Client: The target is a Bacteroides protein containing an HNH endonuclease signature motif, and the binder is an antibody Fv.

Target sequence: MPVLILFCLKKFYRTAIIIFSKATLVQDGLRKDASGEYIHRDAYGKAEHPWGWEVDHIKPISEGGTNKLSNLRPLNIPANRGRNN

Starting design: VH: DVQLQESGPSLVKPSQTLSLTCSVTGDSDTRDPWSWIRKFPGNRLEYMGYVNGSGIAFYNPSLKSRISITRDTSKNQYYLDLNSVTTEDTATYYCANKLLEYWGQGTLVTVSA VL: DIVLTQSPATLSVTPGNSVSLSCRASQSVETFLHWYQQKSHESPRLLIKAASTLASGIPSRFSGSGSGTDFTLSINSVETEDFGMYFCQQYYETPSTFGGGTKLEIK

Predicted structure:
């Protein structure tokens, strides 16, 4: 893997860890997101993982939200995408 | 400490709707998801579903046409409605948090003509 | 749904002896598995959380091990108060599911 690509991936992963840590700690590696769903530290971006999570905008960009950390939260992918009905 | 108490009728007639309330006291996160579980005669446990902090419910597929789980955040109460009951729905009903670490005392509901 | 299979269904033991109870999952639940004790007319009592962490107030003679699909609850030197039903429960996905239970009874 090229050094530049690896460096960019590490920066994104570090930012994701900061966002993950905004969720409420439940147990080692497991946190509760804003909807009361559960997410796992090692499951960032893993849409097929039951504890997979992605970064969500608290205020949507289309409504004037920003990409600042204060407007970002981690959300469980299966629940955020409305998989149960 | 978080405490949960189930309440509702102990006897329901077939074809009616079983309606139960879970009252939560103590320190609780308003985002906490709350679950309903039932235990049949013979010690079989069945997870019925939960409602999350946004009010979105997730149901056991075996019940999805008959079940409704809702919440009232201002009262810190959670509700179970099970429609069209039969004698096979006779069970002890429990409320609990989603990770099932805290359970209520349980309430026996008998479905009988 | 993830099926949890507990064995044996009944386990007879003389107090003072040690026992192990098995729970096997039909697919990996990682460590998202709880163990409960339930005595007659009581609510389930959490014994072990997250496969191996002793719950608050539970005697150290209880322990849990395993991850993925194969889990064990161990009771070192069974006491008379330990007789009753034991359930495993996965919270890896919805719907959460329970094992059929193991009855621990006096030999």
């Amino acid at each position: 893997m090229p050094v530049l690509i690896l460096f960019c991936l590490k920066k994104f992963y570090r930012t994701a860890i900061i966002i993950f840590s905004k969720a409420t700690l439940v147990q080692d590696g497991l946190r509760k997101d804003a909807s009361g769903e559960y997410i796992h530290r090692d499951a960032y971006g893993k849409a097929e993982h039951p504890w997979g999570w992605e970064v969500d905008h608290i205020k949507p960009i289309s409504e004037g939200g920003t990409n600042k950390l204060s407007n970002l939260r981690p959300l469980n992918i299966p629940a955020n995408r409305g998989r149960n009905n | 400490d978080v405490q949960l108490q189930e309440s509702g009728p102990s006897l329901v007639k077939p074809s009616q709707t079983l309606s139960l309330t879970c009252s939560v006291t103590g320190d609780s996160d308003t985002r906490d998801p709350w679950s309903w579980i039932r235990k049949f005669p013979g010690n079989r446990l069945e997870y019925m579903g939960y409602v999350n902090g946004s009010g979105i419910a997730f149901y056991n597929p075996s019940l999805k046409s008959r079940i409704s789980i809702t919440r009232d955040t201002s009262k810190n109460q959670y509700y179970l409605d099970l429609n069209s009951v039969t004698t096979e729905d006779t069970a002890t009903y429990y409320c609990a948090n989603k990770l099932l670490e805290y359970w209520g005392q349980g309430t026996l509901v008998t479905v009988s003509a | 749904d993830i099926v949890l299979t507990q064995s044996p269904a009944t386990l007879s033991v003389t107090p003072g002896n040690s026992v192990s109870l098995s729970c096997r999952a039909s697919q990996s639940v990682e460590t998202f598995l709880h163990w409960y004790q339930q005595k007659s007319h009581e609510s389930p009592r959490l014994l072990i959380k997250a496969a191996s962490t002793l719950a608050s107030g539970i005697p150290s003679r209880f322990s849990g091990s395993g991850s993925g699909t194969d889990f064990t609850l161990s009771i070192n030197s069974v006491e008379t108060e330990d007789f009753g039903m034991y359930f495993c429960q996965q919270y890896y996905e919805t719907p959460s599911t329970f094992g059929g239970g193991t009855k621990l009874e006096i030999k």

How does it sit?

Consultant: Every structure and binding effect here is a computed prediction, not a measurement. Numbering is sequential along each chain; H: and L: mark the binder's heavy and light chains, and unprefixed residues are the target's. H:D29 and H:D32 form salt bridges with K32. CDR-H2 hydrogen-bonds to S35 and E37, while H:K98 pairs with E37 and rests against Y38. Light-chain aromatics cover L30, P50 and W51.

Client: Any binding penalty from H:R31->Y, H:Y50->H, H:F58->H and L:E30->H? H:R31 hydrogen-bonds to T24 and H:Y50 to E37, H:F58 lies against A79, and L:E30 grazes H49.

Consultant: Yes, a predicted penalty. No reliable pose emerges, so the four swaps cannot be told apart.

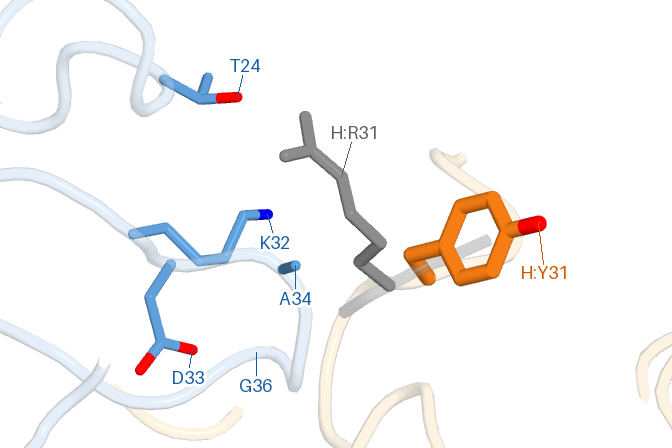
H:R31->Y overlaid on the starting pose near T24 and A34, with the old side chain gray, the new one orange and target residues blue. In every panel, a dashed line is a polar contact in that particular model; the description keeps to bonds found in a majority of the models.

Client: Categorise H:N52->F with L:T94->P. The asparagine hydrogen-bonds to E37; the threonine has no stable contact.

Consultant: Affinity-reducing, as modelled, with the pose uncertain. Phenylalanine cannot supply that hydrogen bond, which may matter in this setting.

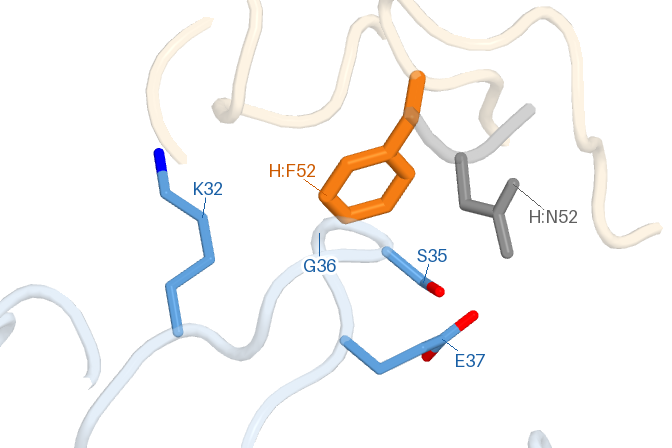
H:N52->F overlaid on the starting pose near S35 and E37.

Client: How would a variant fare pairing H:N52->F with L:E93->G, whose glutamate brushes P50?

Consultant: Likely worse than the incumbent, again without a dependable pose. The shared swap is the suspect, though it is never tested alone.

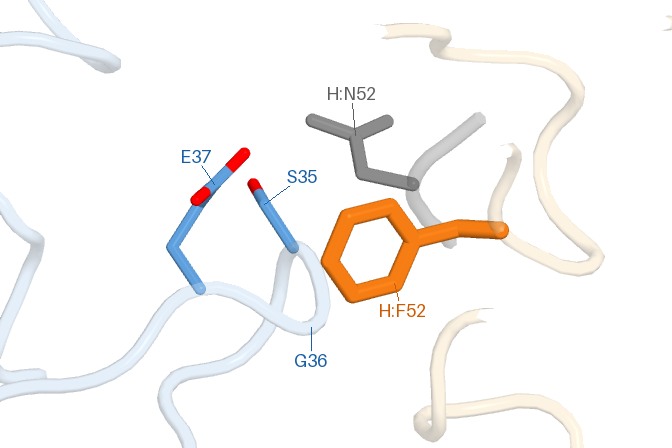
H:N52->F overlaid on the starting pose beside G36 and E37.

Client: If the incumbent acquires H:G53->T and H:L99->I, which way does binding move? The glycine bonds backbone to backbone with S35, and the leucine touches Y38.

Consultant: Downward, most likely. The binder's placement is unresolved, leaving no contacts to explain why.

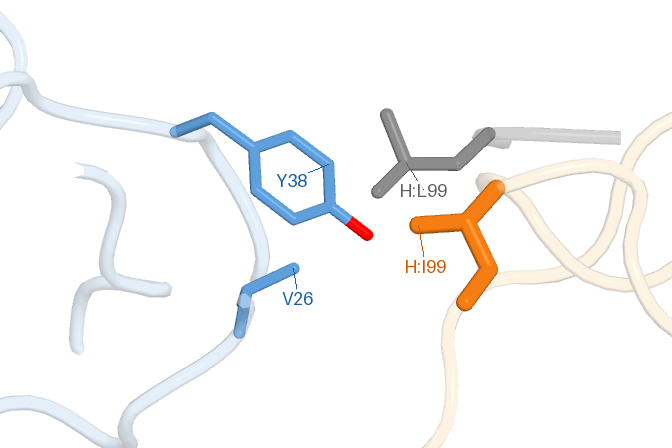
H:L99->I overlaid on the starting pose near V26 and Y38.

Client: Any penalty from H:F58->L and L:Y92->H? Those rings meet A79 and the P50/W51 pair, respectively.

Consultant: Yes, a computed penalty, and no trustworthy pose. Both side chains shrink, perhaps weakening the packing.

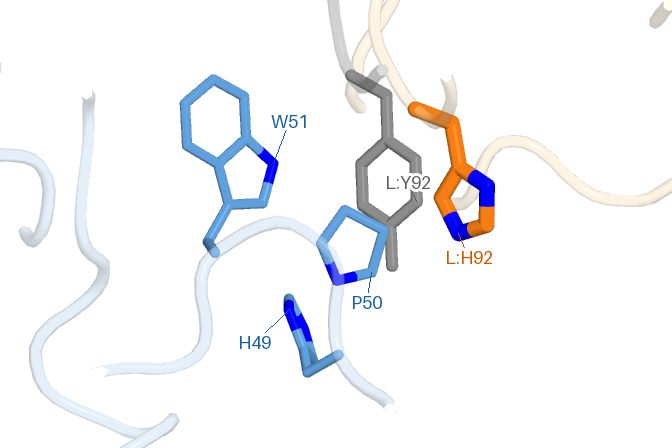
L:Y92->H overlaid on the starting pose near P50 and W51.

Client: How would you class H:F58->L with H:L99->F, changing the contacts with A79 and Y38?

Consultant: Affinity-reducing, by prediction. The pose is indeterminate, so either swap could be responsible.

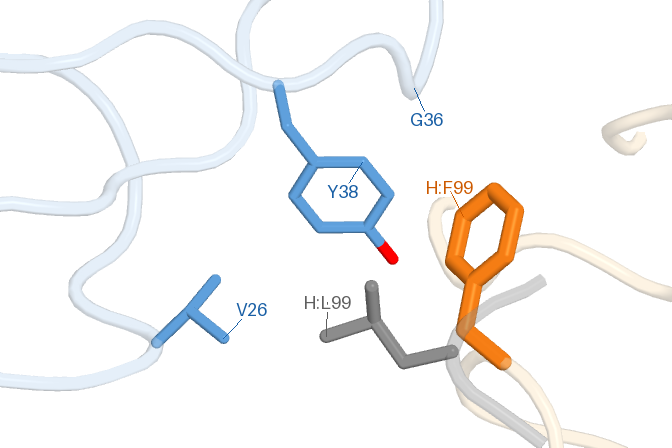
H:L99->F overlaid on the starting pose near V26 and Y38.

Client: Suppose the binder carries H:D32->V, H:L99->D, L:F32->L and L:Y92->N. The originals engage, in order, K32, Y38, L30/W51 and P50/W51.

Consultant: It likely fares worse, with no convincing pose. Removing a salt bridge, putting charge beside Y38 and dropping two rings are all plausible costs.

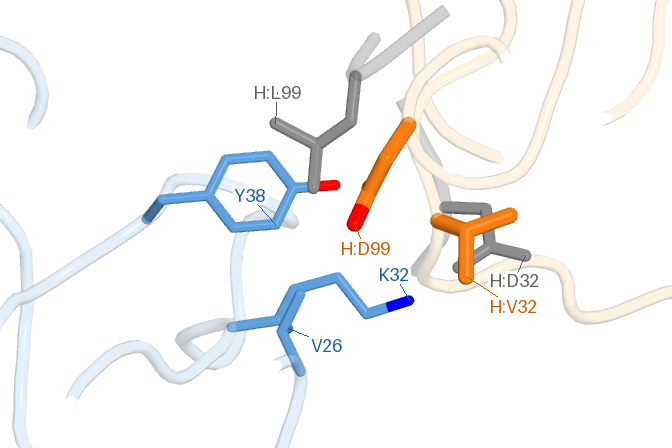
H:L99->D and H:D32->V overlaid on the starting pose near Y38 and K32.

Client: Where does binding go with H:P33->F and H:Y50->H? The proline nestles against G36 and Y38; the tyrosine bonds to E37.

Consultant: Probably down. Phenylalanine may crowd the proline's niche, but the pose is too uncertain to tell.

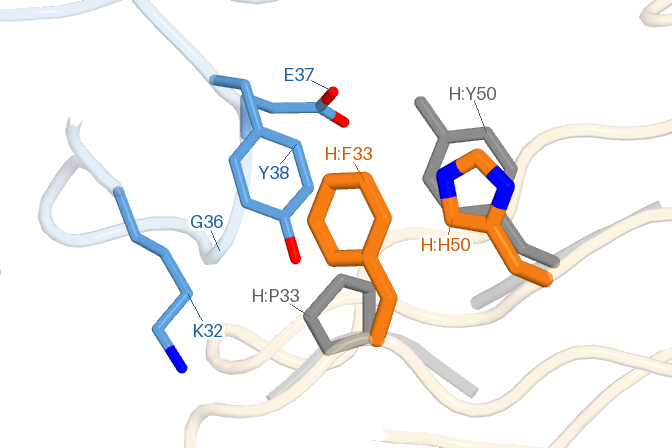
H:P33->F and H:Y50->H overlaid on the starting pose near G36, E37 and Y38.

Client: Is there a cost to H:Y50->K and H:F58->L, replacing the rings on E37 and A79?

Consultant: Yes, a predicted one. Lysine could in principle pair with E37, but no credible pose supports that. The starting design remains the incumbent.

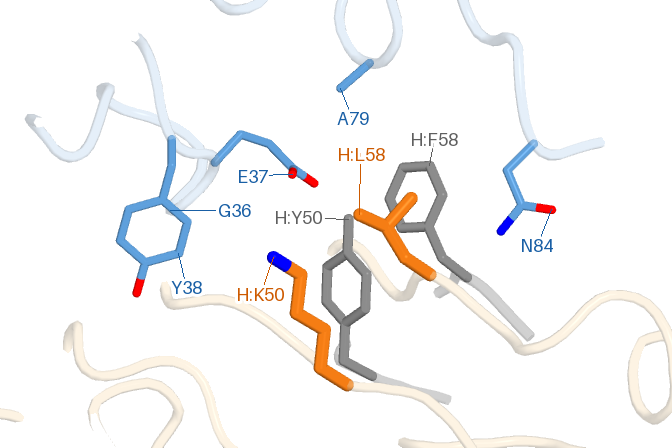
H:Y50->K and H:F58->L overlaid on the starting pose near E37 and A79.

Client: Categorise H:Y50->M, H:G53->V, L:E93->G and L:T94->P together. The heavy-chain originals bond to E37 and S35; L:E93 skims P50, and L:T94 has no regular partner.

Consultant: Strongly affinity-enhancing, as modelled; this becomes the incumbent. The pose shifts. H:V53 lies against G36 and E37, with a backbone hydrogen bond to E37. L:P94 sits on P50, H:M50 just reaches it, and L:G93 has no lasting contact. H:D32 gains a bond to Y38, while H:D29 loses its salt bridge. New nonpolar packing may favor this seating, but no single swap can take credit, and both light-chain swaps also appear in weaker variants.

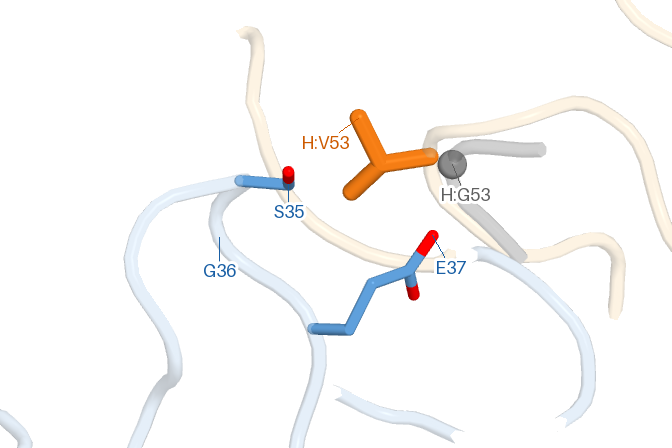
H:G53->V near S35, G36 and E37, with the old binder overlaid on the new pose.

Client: How would H:R31->V with L:F32->I compare? The arginine now hydrogen-bonds to the backbones of A34 and S35, and the phenylalanine spans Q27, L30, H40 and W51.

Consultant: Likely far worse than the incumbent. H:V31 keeps only a backbone bond to K32, and L:I32 touches only H40. L:T31 and L:Y91 also lose their bonds to Q27. I infer that a broad ring helps seat the light chain, though the arginine's loss may contribute.

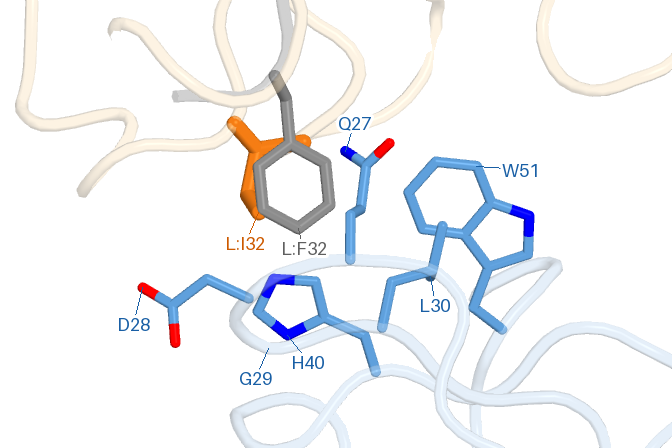
L:F32->I among Q27, L30, H40 and W51.

Client: Which direction for H:D29->I and H:N52->F? The aspartate now has no consistent partner, and the asparagine rests on E37.

Consultant: Upward, most likely, and both carry forward. H:I29 stays uninvolved, but H:F52 reaches E37, P50, P78 and A79. H:S54 gains a bond to A79's backbone, and H:I56 moves onto A79 and G82. The ring probably fills a largely nonpolar patch. This swap features in two weaker variants of the starting design, so its value seems to depend on the shifted pose, where there is no asparagine hydrogen bond to forfeit.

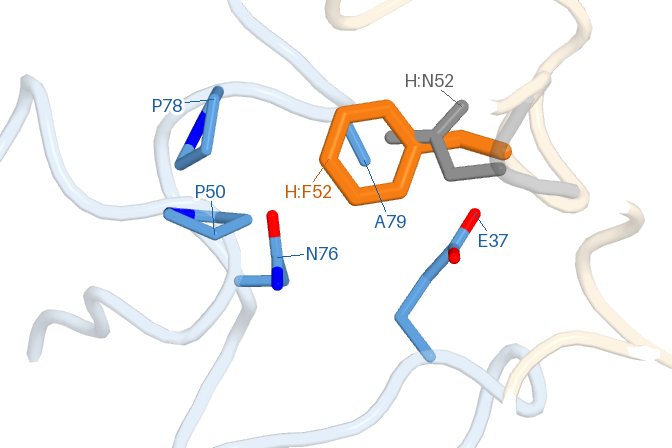
H:N52->F among E37, P50, P78 and A79.

Client: Any penalty from H:Y59->I and L:Y92->H? H:Y59 hydrogen-bonds to N84 and N85, and L:Y92 leans on H40.

Consultant: Yes, a penalty is predicted. H:I59 disengages, and L:H92 only grazes H40, H49 and W51. H:A57 loses its bond to N84, and H:I56 leaves G82 and R83. A looser hold on the target's C-terminal loop is a plausible cause.

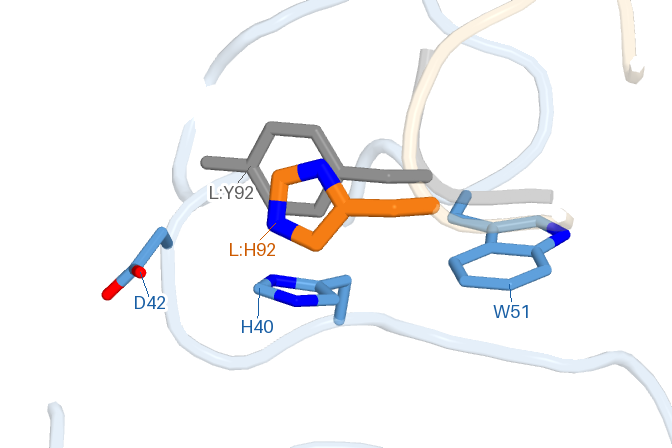
L:Y92->H near H40, D42 and W51.

Client: What category fits H:K98->P with L:Y92->T? The lysine currently lies against Y38, the tyrosine against H40.

Consultant: Affinity-enhancing, by prediction, giving a new incumbent. H:P98 stays on Y38 and H:L99 gains W51, although H:D32 loses its bond to Y38. L:T92 only brushes H40, H49 and W51. Proline may stiffen CDR-H3 while removing a charge that no longer has a partner, but neither swap is isolated.

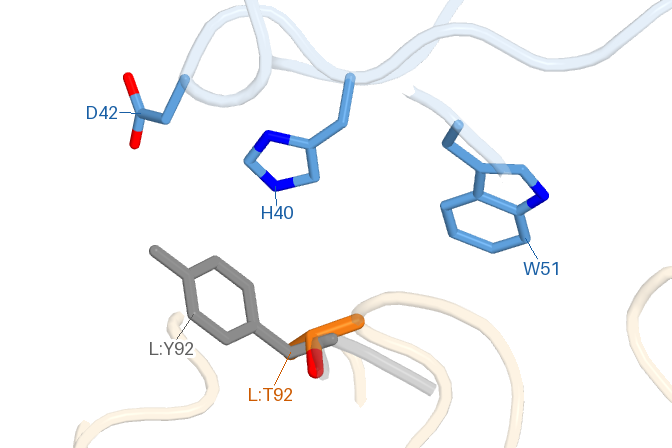
L:Y92->T near H40, D42 and W51.

Client: Were the binder to carry H:A57->T and L:G93->H, how would it fare? The alanine's backbone bonds to N84, and the glycine skims H49 and W51.

Consultant: Likely worse than the incumbent. H:T57 adds hydrogen bonds to N84 and N85, while L:H93 finds no partner. However, H:F52 and H:S54 lose contacts with A79, and H:V53 leaves G36. The extra bonds may come at the expense of CDR-H2's central fit.

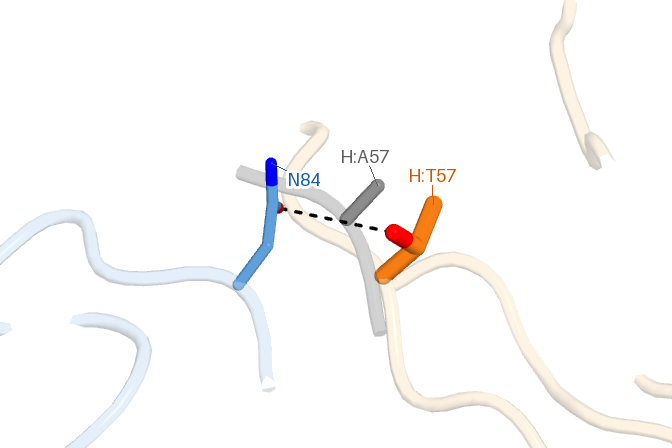
H:A57->T beside N84.

Client: Which way does binding move with L:T92->Y and L:P95->I? The threonine lightly touches H40, H49 and W51; the proline has no steady contact.

Consultant: Probably nowhere, so the incumbent stays. L:Y92 meets H40 and hydrogen-bonds to D42 and, through its backbone, H49. L:I95 remains uninvolved. L:E30 loses its bond to H40 and L:P94 leaves P50, so gains and losses may cancel.

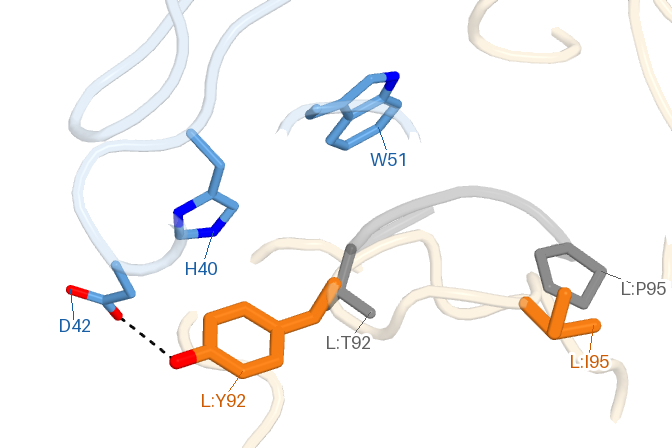
L:T92->Y and L:P95->I, with H40, D42 and W51.

Client: Any penalty from H:F52->M, H:S54->F, H:F58->W and L:T31->Y? H:F52 covers E37, P50, P78 and A79, H:S54 bonds to E37 and A79, H:F58 touches P50 and N85, and L:T31 grazes Q27.

Consultant: Yes, a large predicted penalty. H:M52 retains only E37 and P78. H:F54 loses A79 and reaches R83, H:W58 trades N85 for a bond to E48's backbone, and L:Y31 has no stable contact. H:I56 and H:A57 lose contacts along G82 to N84. CDR-H2's fit seems disrupted, though the blame cannot be divided.

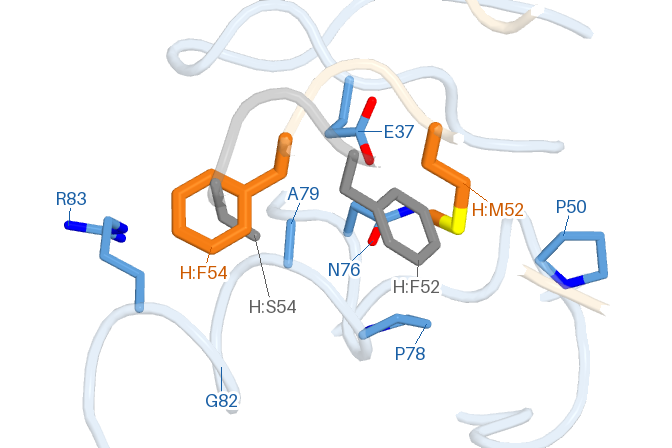
H:F52->M and H:S54->F near E37, P50, P78, A79 and R83.

Client: Which design is best overall, and what does this target want?

Consultant: The best carries H:D29->I, H:Y50->M, H:N52->F, H:G53->V, H:K98->P, L:Y92->T, L:E93->G and L:T94->P. It is predicted to bind far better than the start, with a confidently modelled interface.

Final design: VH: DVQLQESGPSLVKPSQTLSLTCSVTGDSITRDPWSWIRKFPGNRLEYMGMVFVSGIAFYNPSLKSRISITRDTSKNQYYLDLNSVTTEDTATYYCANPLLEYWGQGTLVTVSA VL: DIVLTQSPATLSVTPGNSVSLSCRASQSVETFLHWYQQKSHESPRLLIKAASTLASGIPSRFSGSGSGTDFTLSINSVETEDFGMYFCQQYTGPPSTFGGGTKLEIK

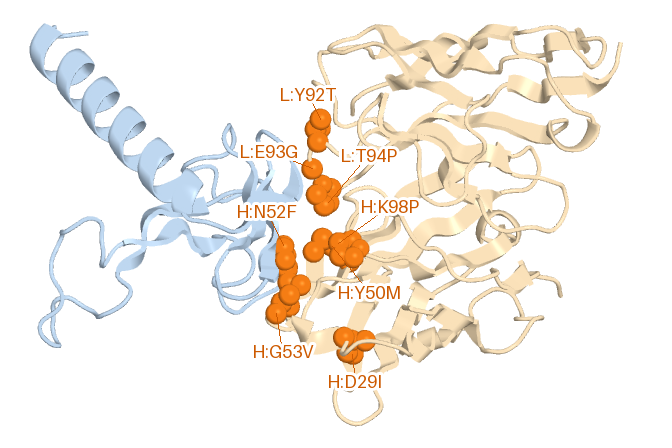
The final complex, with the target pale blue, the binder pale orange and side chains that differ from the start as orange spheres.

Consultant: In this pose, the predictions favor a closely fitted CDR-H2: an aromatic H:F52 over P50, P78 and A79, a compact nonpolar H:V53 against G36 and E37, and a small polar H:S54 bonding to A79. H:I56, H:A57, H:F58 and H:Y59 then hold the loop from G82 to N85.

Y38 suits the nonpolar H:P33, H:P98 and H:L99, while K32 pairs with the acidic H:D32. On the light chain, the predictions favor rings at L:F32 and L:Y91 around Q27, and L:P94 against P50 and W51. Threonine and tyrosine both appear workable at L:92.

They disfavor variants that remove the rings at L:F32, H:F52 or H:Y59, put bulk at H:S54, or gain peripheral hydrogen bonds while giving up contact with A79. Because the swaps come in groups, these preferences for individual positions remain inferences.